Editing a nanobody against a SPOR domain-containing protein from Stutzerimonas balearica

Target sequence: MRPVAPTSAPATTEAASAPVRTGWVVQVARVSNRNTAEALQERLRAEGYDAFIGDAGAMTLVYAGPLADRDEANRLRDRLSAEQRLDGIVVRIGDD

Starting nanobody, numbered sequentially like the target: EVQLVESGGGLVQAGGSLRLSCVASGIDIERVQIAWYRQPPGNERDWVATIVWSLRDYADSVKGRFTVSRDNAKNTLYLQMNSLEPEDTATYYCWDGRSNIWGQGTLVTVSS

All structures and binding effects here are inferred by computation, not measured.

The first variant makes Arg31Glu and Val32Ala in CDR1. Arg31 hydrogen-bonds to target Ser81, packs against Arg85, and holds Asp87 by a salt bridge and a backbone hydrogen bond, while Val32 grazes Asp87. The variant is predicted to be a severely compromised binder, so the starting design remains the parent sequence. No reliable pose emerges, perhaps because the new acid repels Asp87.

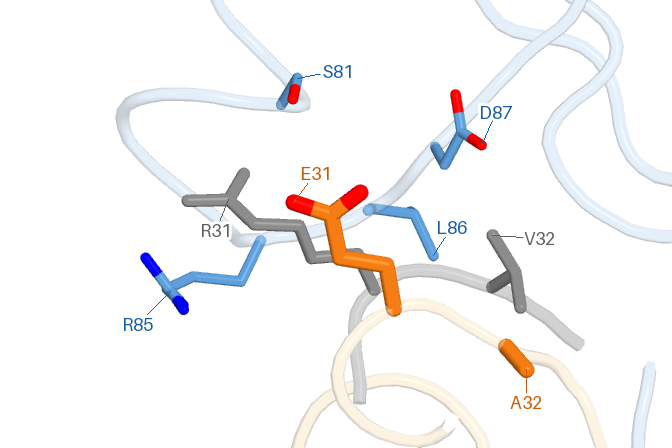
Arg31Glu and Val32Ala beside target Ser81, Arg85 and Asp87, with old side chains gray, new ones orange and target residues blue. The close-ups each come from a single predicted structure, whose polar contacts are dashed; the text follows the consensus of the predictions, so the two can differ.

Arg31Ile comes with Trp53Phe in CDR2, where the tryptophan lies against target Leu40, Arg43, Leu44, Gln84 and Leu86 and hydrogen-bonds to the Gln84 backbone. The predicted outcome for target engagement is a large loss, and both edits are dropped. The pose is uncertain; changing two well-connected residues together may cost too much.

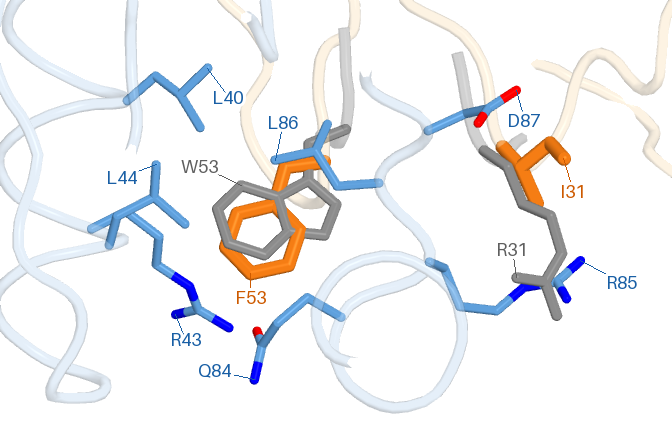
Trp53Phe and Arg31Ile with target Leu40, Arg43, Leu44, Arg85 and Asp87.

Next are Gln33Ile in CDR1 and Gly97Trp in CDR3. Gln33 packs on target Ala29 and Arg30 and hydrogen-bonds to the Arg30 backbone, while Gly97 only brushes Arg30. Against the parent sequence, the pair is predicted to leave a poorer binder and is discarded. Trp97 spreads over target Gln27 through Arg30 and Ile89, but Ile33 keeps only Ala29. Added bulk may not repay a lost hydrogen bond to this strand.

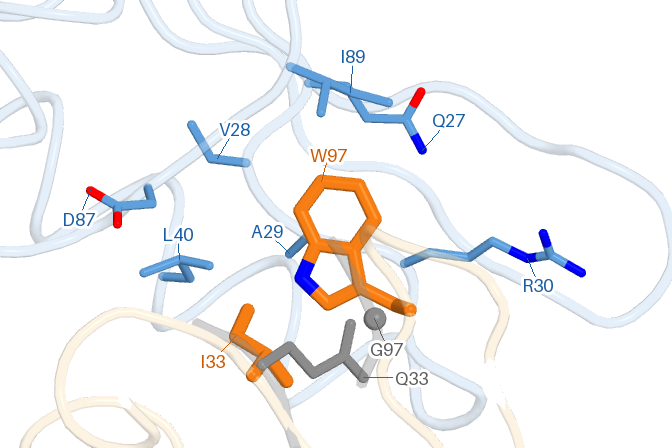
Gly97Trp and Gln33Ile along target Gln27 to Arg30 and Ile89.

Val32Ala returns with Leu55Met, which replaces a CDR2 leucine resting on the target helix at Thr36, Ala39 and Leu40. Predicted binding appears diminished, so the parent sequence stays. Met55 misses Thr36, Ala32 has no stable contact, and the links from Arg31 to target Asp87 (the salt bridge) and Ser54 to target Arg43 disappear, suggesting that the loops shift.

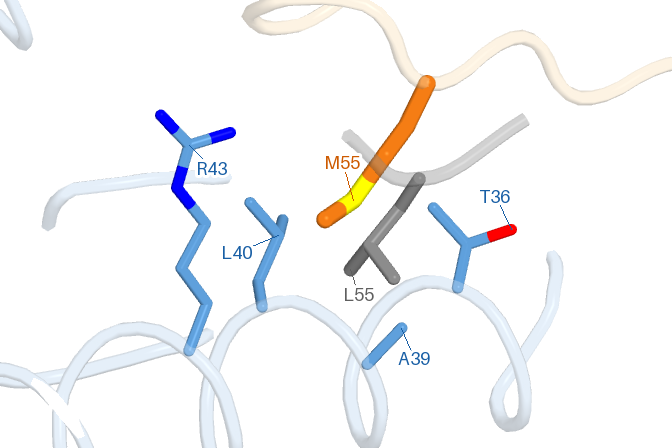
Leu55Met beside target Thr36, Ala39, Leu40 and Arg43.

Arg31Ile is now paired with Trp53Tyr, again replacing the residues that grip target Asp87 and the patch around Leu44. This variant models as a badly compromised binder and is set aside. There is no trustworthy pose. Isoleucine, common to both such pairs, may be too short and branched for position 31, though it is never tested alone.

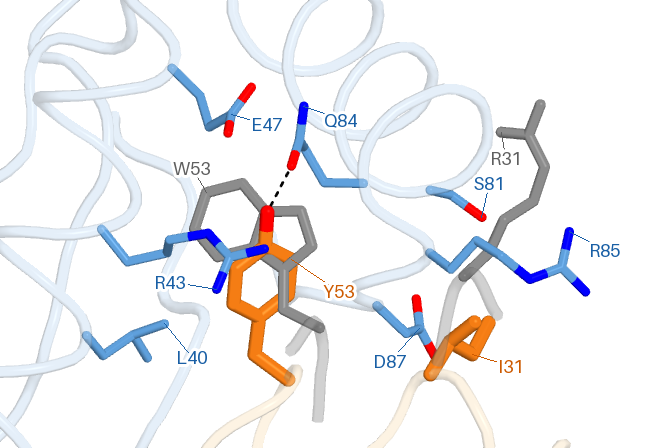
Trp53Tyr and Arg31Ile with target Leu40, Arg43, Gln84, Arg85 and Asp87.

Glu30Asp shortens the CDR1 acid that pairs with target Arg85, and Val32Arg replaces the valine skimming Asp87. The predicted outcome is essentially no change, and neither is adopted. Asp30 keeps the salt bridge. Arg32 gains one with Asp87, but the binder's Arg98 loses its own and hydrogen-bonds to the target Gly88 backbone instead, so this looks like an even trade.

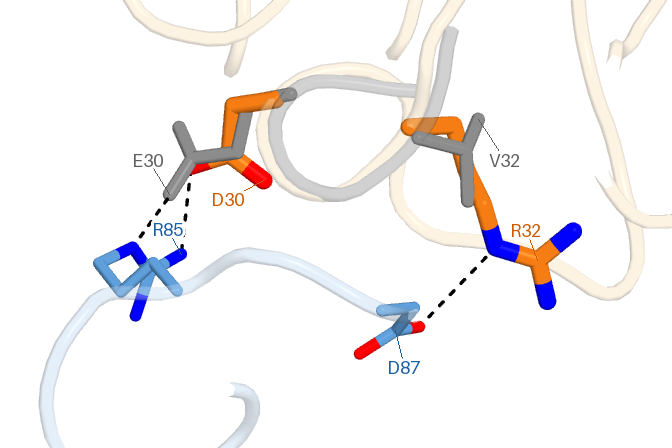
Glu30Asp and Val32Arg with target Arg85 and Asp87.

Asp28Ser and Glu30Ile remove two CDR1 acids, the first barely reaching target Arg85 and the second salt-bridged to it. They are expected to leave a poorer binder and are not kept. Ser28 has no steady contact and Ile30 only grazes Arg85, which probably prefers a negatively charged partner.

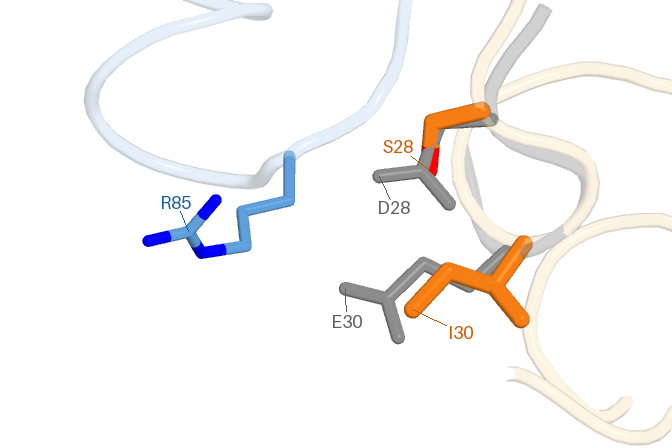
Glu30Ile and Asp28Ser near target Arg85.

Gln33Lys changes the partner of the target Arg30 backbone, while Asp57Glu lengthens a CDR2 acid that hydrogen-bonds to target Asn33 and Thr36. Predicted binding appears sharply diminished, and the parent sequence stands. No dependable pose is found. Lysine may be unwelcome near the positive Arg30, or glutamate may overshoot its partners.

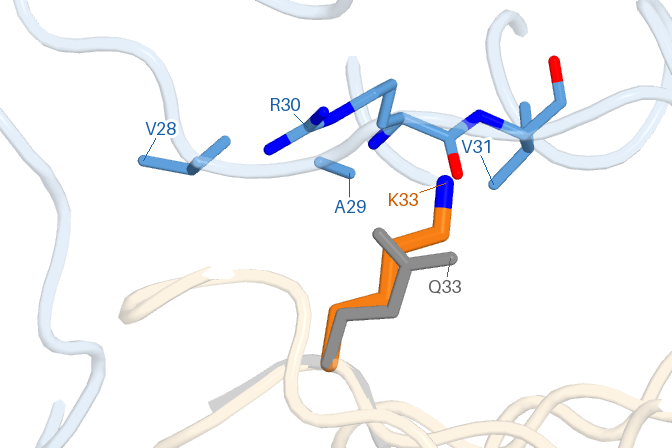
Gln33Lys, laid onto the parent sequence's pose, beside target Val28 to Val31.

Ser54Gly and Asp57His alter CDR2, where Ser54 hydrogen-bonds to target Arg43 and Asp57 to Asn33 and Thr36. The variant is predicted to be a heavily compromised binder and is rejected. Gly54 scarcely meets Arg43, and His57 holds Thr36 but not Asn33. Losing polar anchors along this helix is a plausible cause.

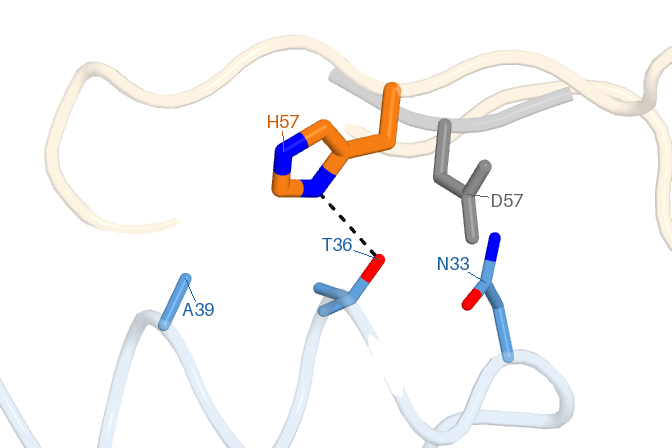
Asp57His beside target Asn33, Thr36 and Ala39.

Arg31Lys and Asp57Met replace the binder's links to target Ser81 and Asp87 on one side and Asn33 and Thr36 on the other. The computed outcome is a large loss, with no convincing pose, so neither is retained. Keeping the charge at 31 does not rescue this pair, and methionine is unlikely to reproduce aspartate's hydrogen bonds.

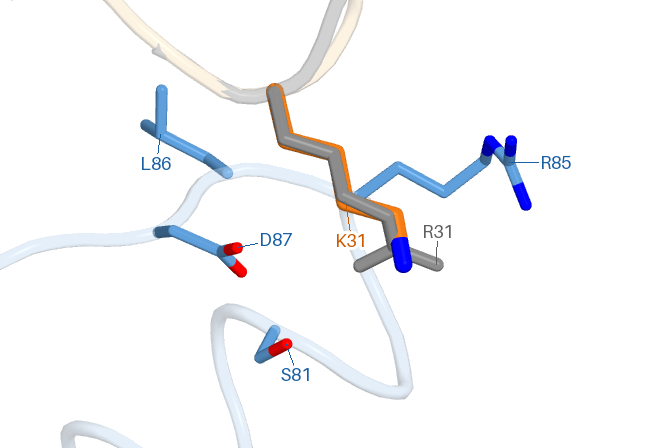
Arg31Lys, laid onto the parent sequence's pose, beside target Ser81, Arg85 and Asp87.

Val52Ile enlarges a CDR2 residue packed on target Leu40, and Asn100Trp replaces a CDR3 residue just touching target Arg30. The pair is predicted to make a better binder and becomes the parent sequence. Ile52 reaches Leu86 as well as Leu40, Trp100 has no steady contact, and the binder's Arg98 lets go of Asp87. The extra hydrophobic contact might help, but the gain cannot be assigned to either edit.

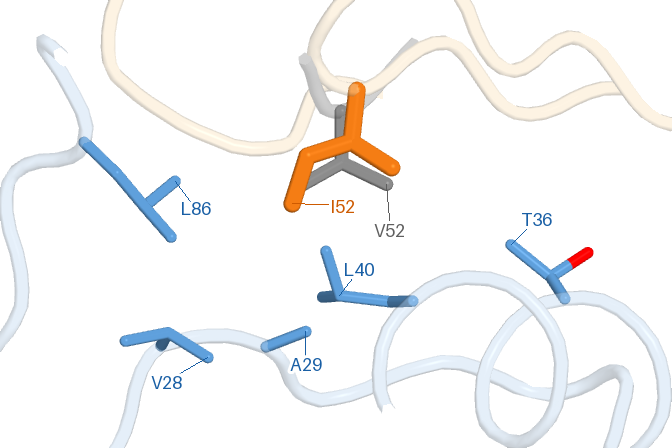
Val52Ile with target Leu40 and Leu86.

Glu30Asp, at the salt bridge to target Arg85, now accompanies Thr50Ala in CDR2, where the threonine lightly touches target Val31 and Thr36. Modelled binding appears diminished, and both are dropped. The salt bridge survives, but Ala50 makes no stable contact and Asp57 loses its hydrogen bond to target Asn33. Thr50 may help position that neighbor.

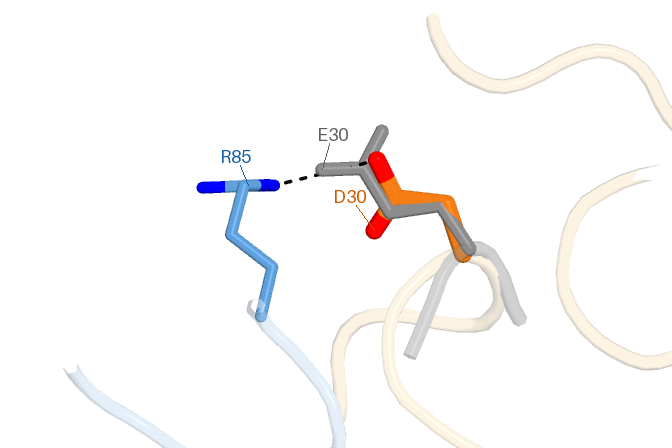
Glu30Asp beside target Arg85.

Arg31Tyr replaces the arginine engaging target Ser81, Arg85 and Asp87, and Trp95Val removes a CDR3 ring packed on target Arg30 and Met59. The variant is predicted to be a greatly improved binder and becomes the parent sequence. Tyr31 gives up the salt bridge and Ser81 hydrogen bonds, but keeps the packing on Arg85 and Asp87 and the backbone bond to Asp87. Val95 has no steady contact. New hydrogen bonds join Trp53 to the target Arg85 backbone, the Gly97 backbone to that of target Arg30, and the Arg98 backbone to target Gln27, although Leu55 loosens from the helix. Tyrosine may cover the site without putting a positive charge beside Arg85, and the smaller valine may let CDR3 settle against the strand. The two effects are not separated.

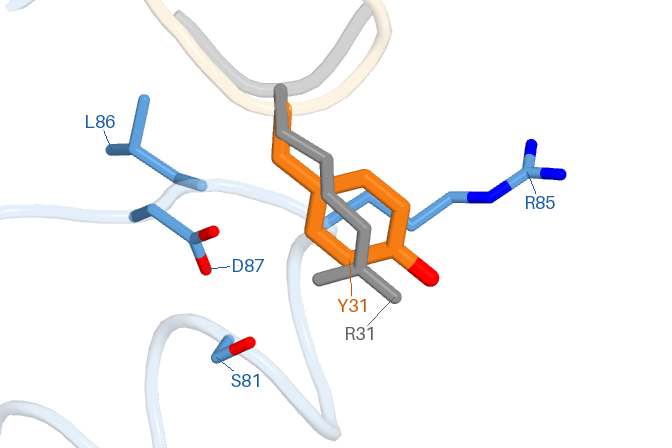
Arg31Tyr with target Ser81, Arg85, Leu86 and Asp87.

Ile34Met changes a CDR1 residue with no regular target contact, and Ile52Val reverses the earlier edit at a position now packed on target Leu86. The predicted outcome is an improvement, and both carry forward. Val52 returns to Leu40, Met34 stays off the target, and Arg98 loses its packing on target Ile89. These contacts do not explain the gain, but isoleucine at 52 seems dispensable.

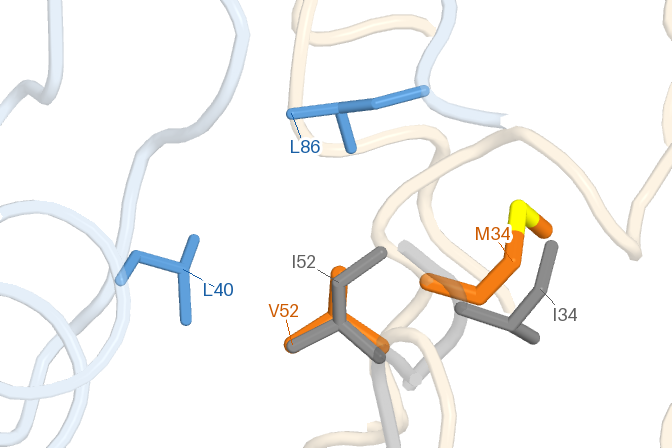
Ile52Val and Ile34Met with target Leu40 and Leu86.

Leu55Phe enlarges a residue now barely reaching target Ala39 and Leu40, and Gly97Ser adds a side chain where the backbone bonds to target Arg30. The pair is predicted to leave a far poorer binder and is discarded. Phe55 packs on Thr36 and Ala39, Ser97 keeps the backbone bond, and Arg98 regains target Ile89, while Gln33 loses target Val31. Crowding is possible, but the contacts hardly account for so large a drop.

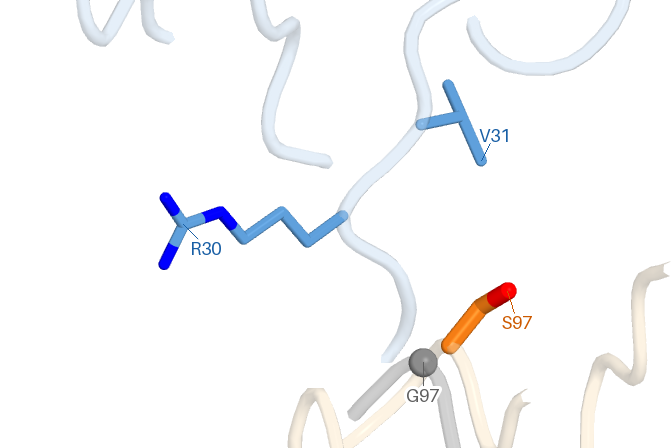
Gly97Ser beside target Arg30 and Val31.

Trp53Gln replaces the ring lying on target Arg43, Leu44 and Leu86, and Arg98Val replaces a residue packed on target Val28, Asp87 and Gly88, its backbone bonded to Gln27. Predicted binding appears essentially unaffected, so the parent sequence stays. Gln53 retains Leu86 and the hydrogen bond to the Gln84 backbone, while Val98 packs on Val28, Gly88 and Ile89. Gly97 loses its backbone bond, but Leu55 settles back onto the helix, perhaps offsetting the losses.

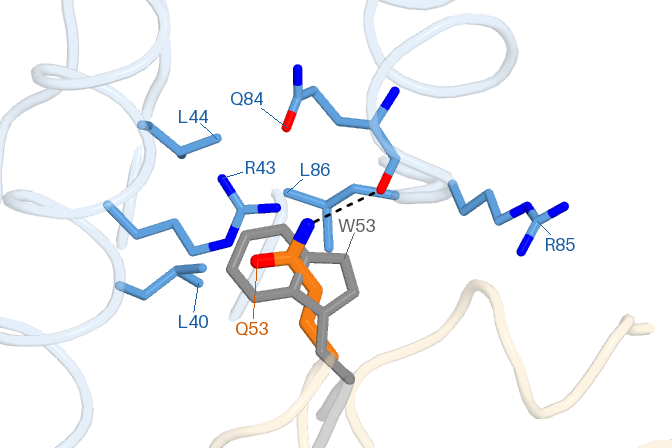
Trp53Gln with target Leu40, Arg43, Leu44, Gln84 and Leu86.

The best design overall carries Arg31Tyr, Ile34Met, Trp95Val and Asn100Trp, and is predicted to bind far better than the start, with a confidently modelled interface.

Final nanobody: EVQLVESGGGLVQAGGSLRLSCVASGIDIEYVQMAWYRQPPGNERDWVATIVWSLRDYADSVKGRFTVSRDNAKNTLYLQMNSLEPEDTATYYCVDGRSWIWGQGTLVTVSS

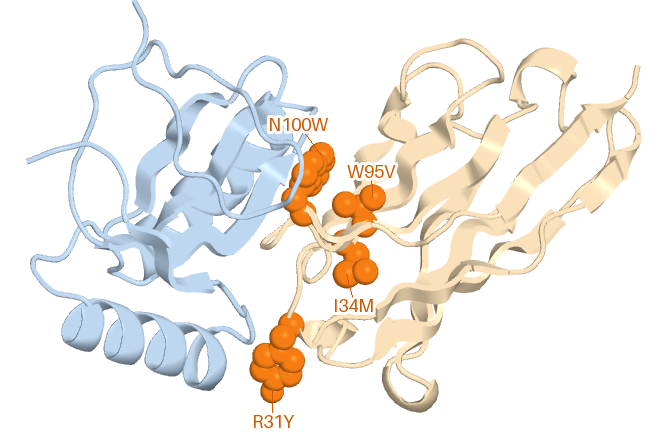
The final complex, with the target pale blue, the binder pale orange and side chains that differ from the start as orange spheres.

Along the target's Arg85 to Asp87 loop, the predictions favor an acid at binder position 30 and tyrosine at 31, the latter tested alongside valine at 95. Against the strand running from Gln27 to Val31, they favor hydrogen bonds from Gln33 and the backbones of Gly97 and Arg98, with Trp100 ending up on target Arg30 and Met59. On the helical face, they favor a compact hydrophobe at 52 against Leu40, aspartate at 57 for Asn33 and Thr36, and a residue at 53 that packs on Leu86 and bonds to the Gln84 backbone, as both tryptophan and glutamine can. Framework Tyr37 and Trp47 add contacts around target Ser32.

The predictions disfavor glutamate, isoleucine or lysine at 31, removing the acid at 30, replacing Gln33 or Asp57, and putting larger side chains at 55 or 97. Every variant carries two edits, so these cautions rest on pairs and do not prove any single edit harmful.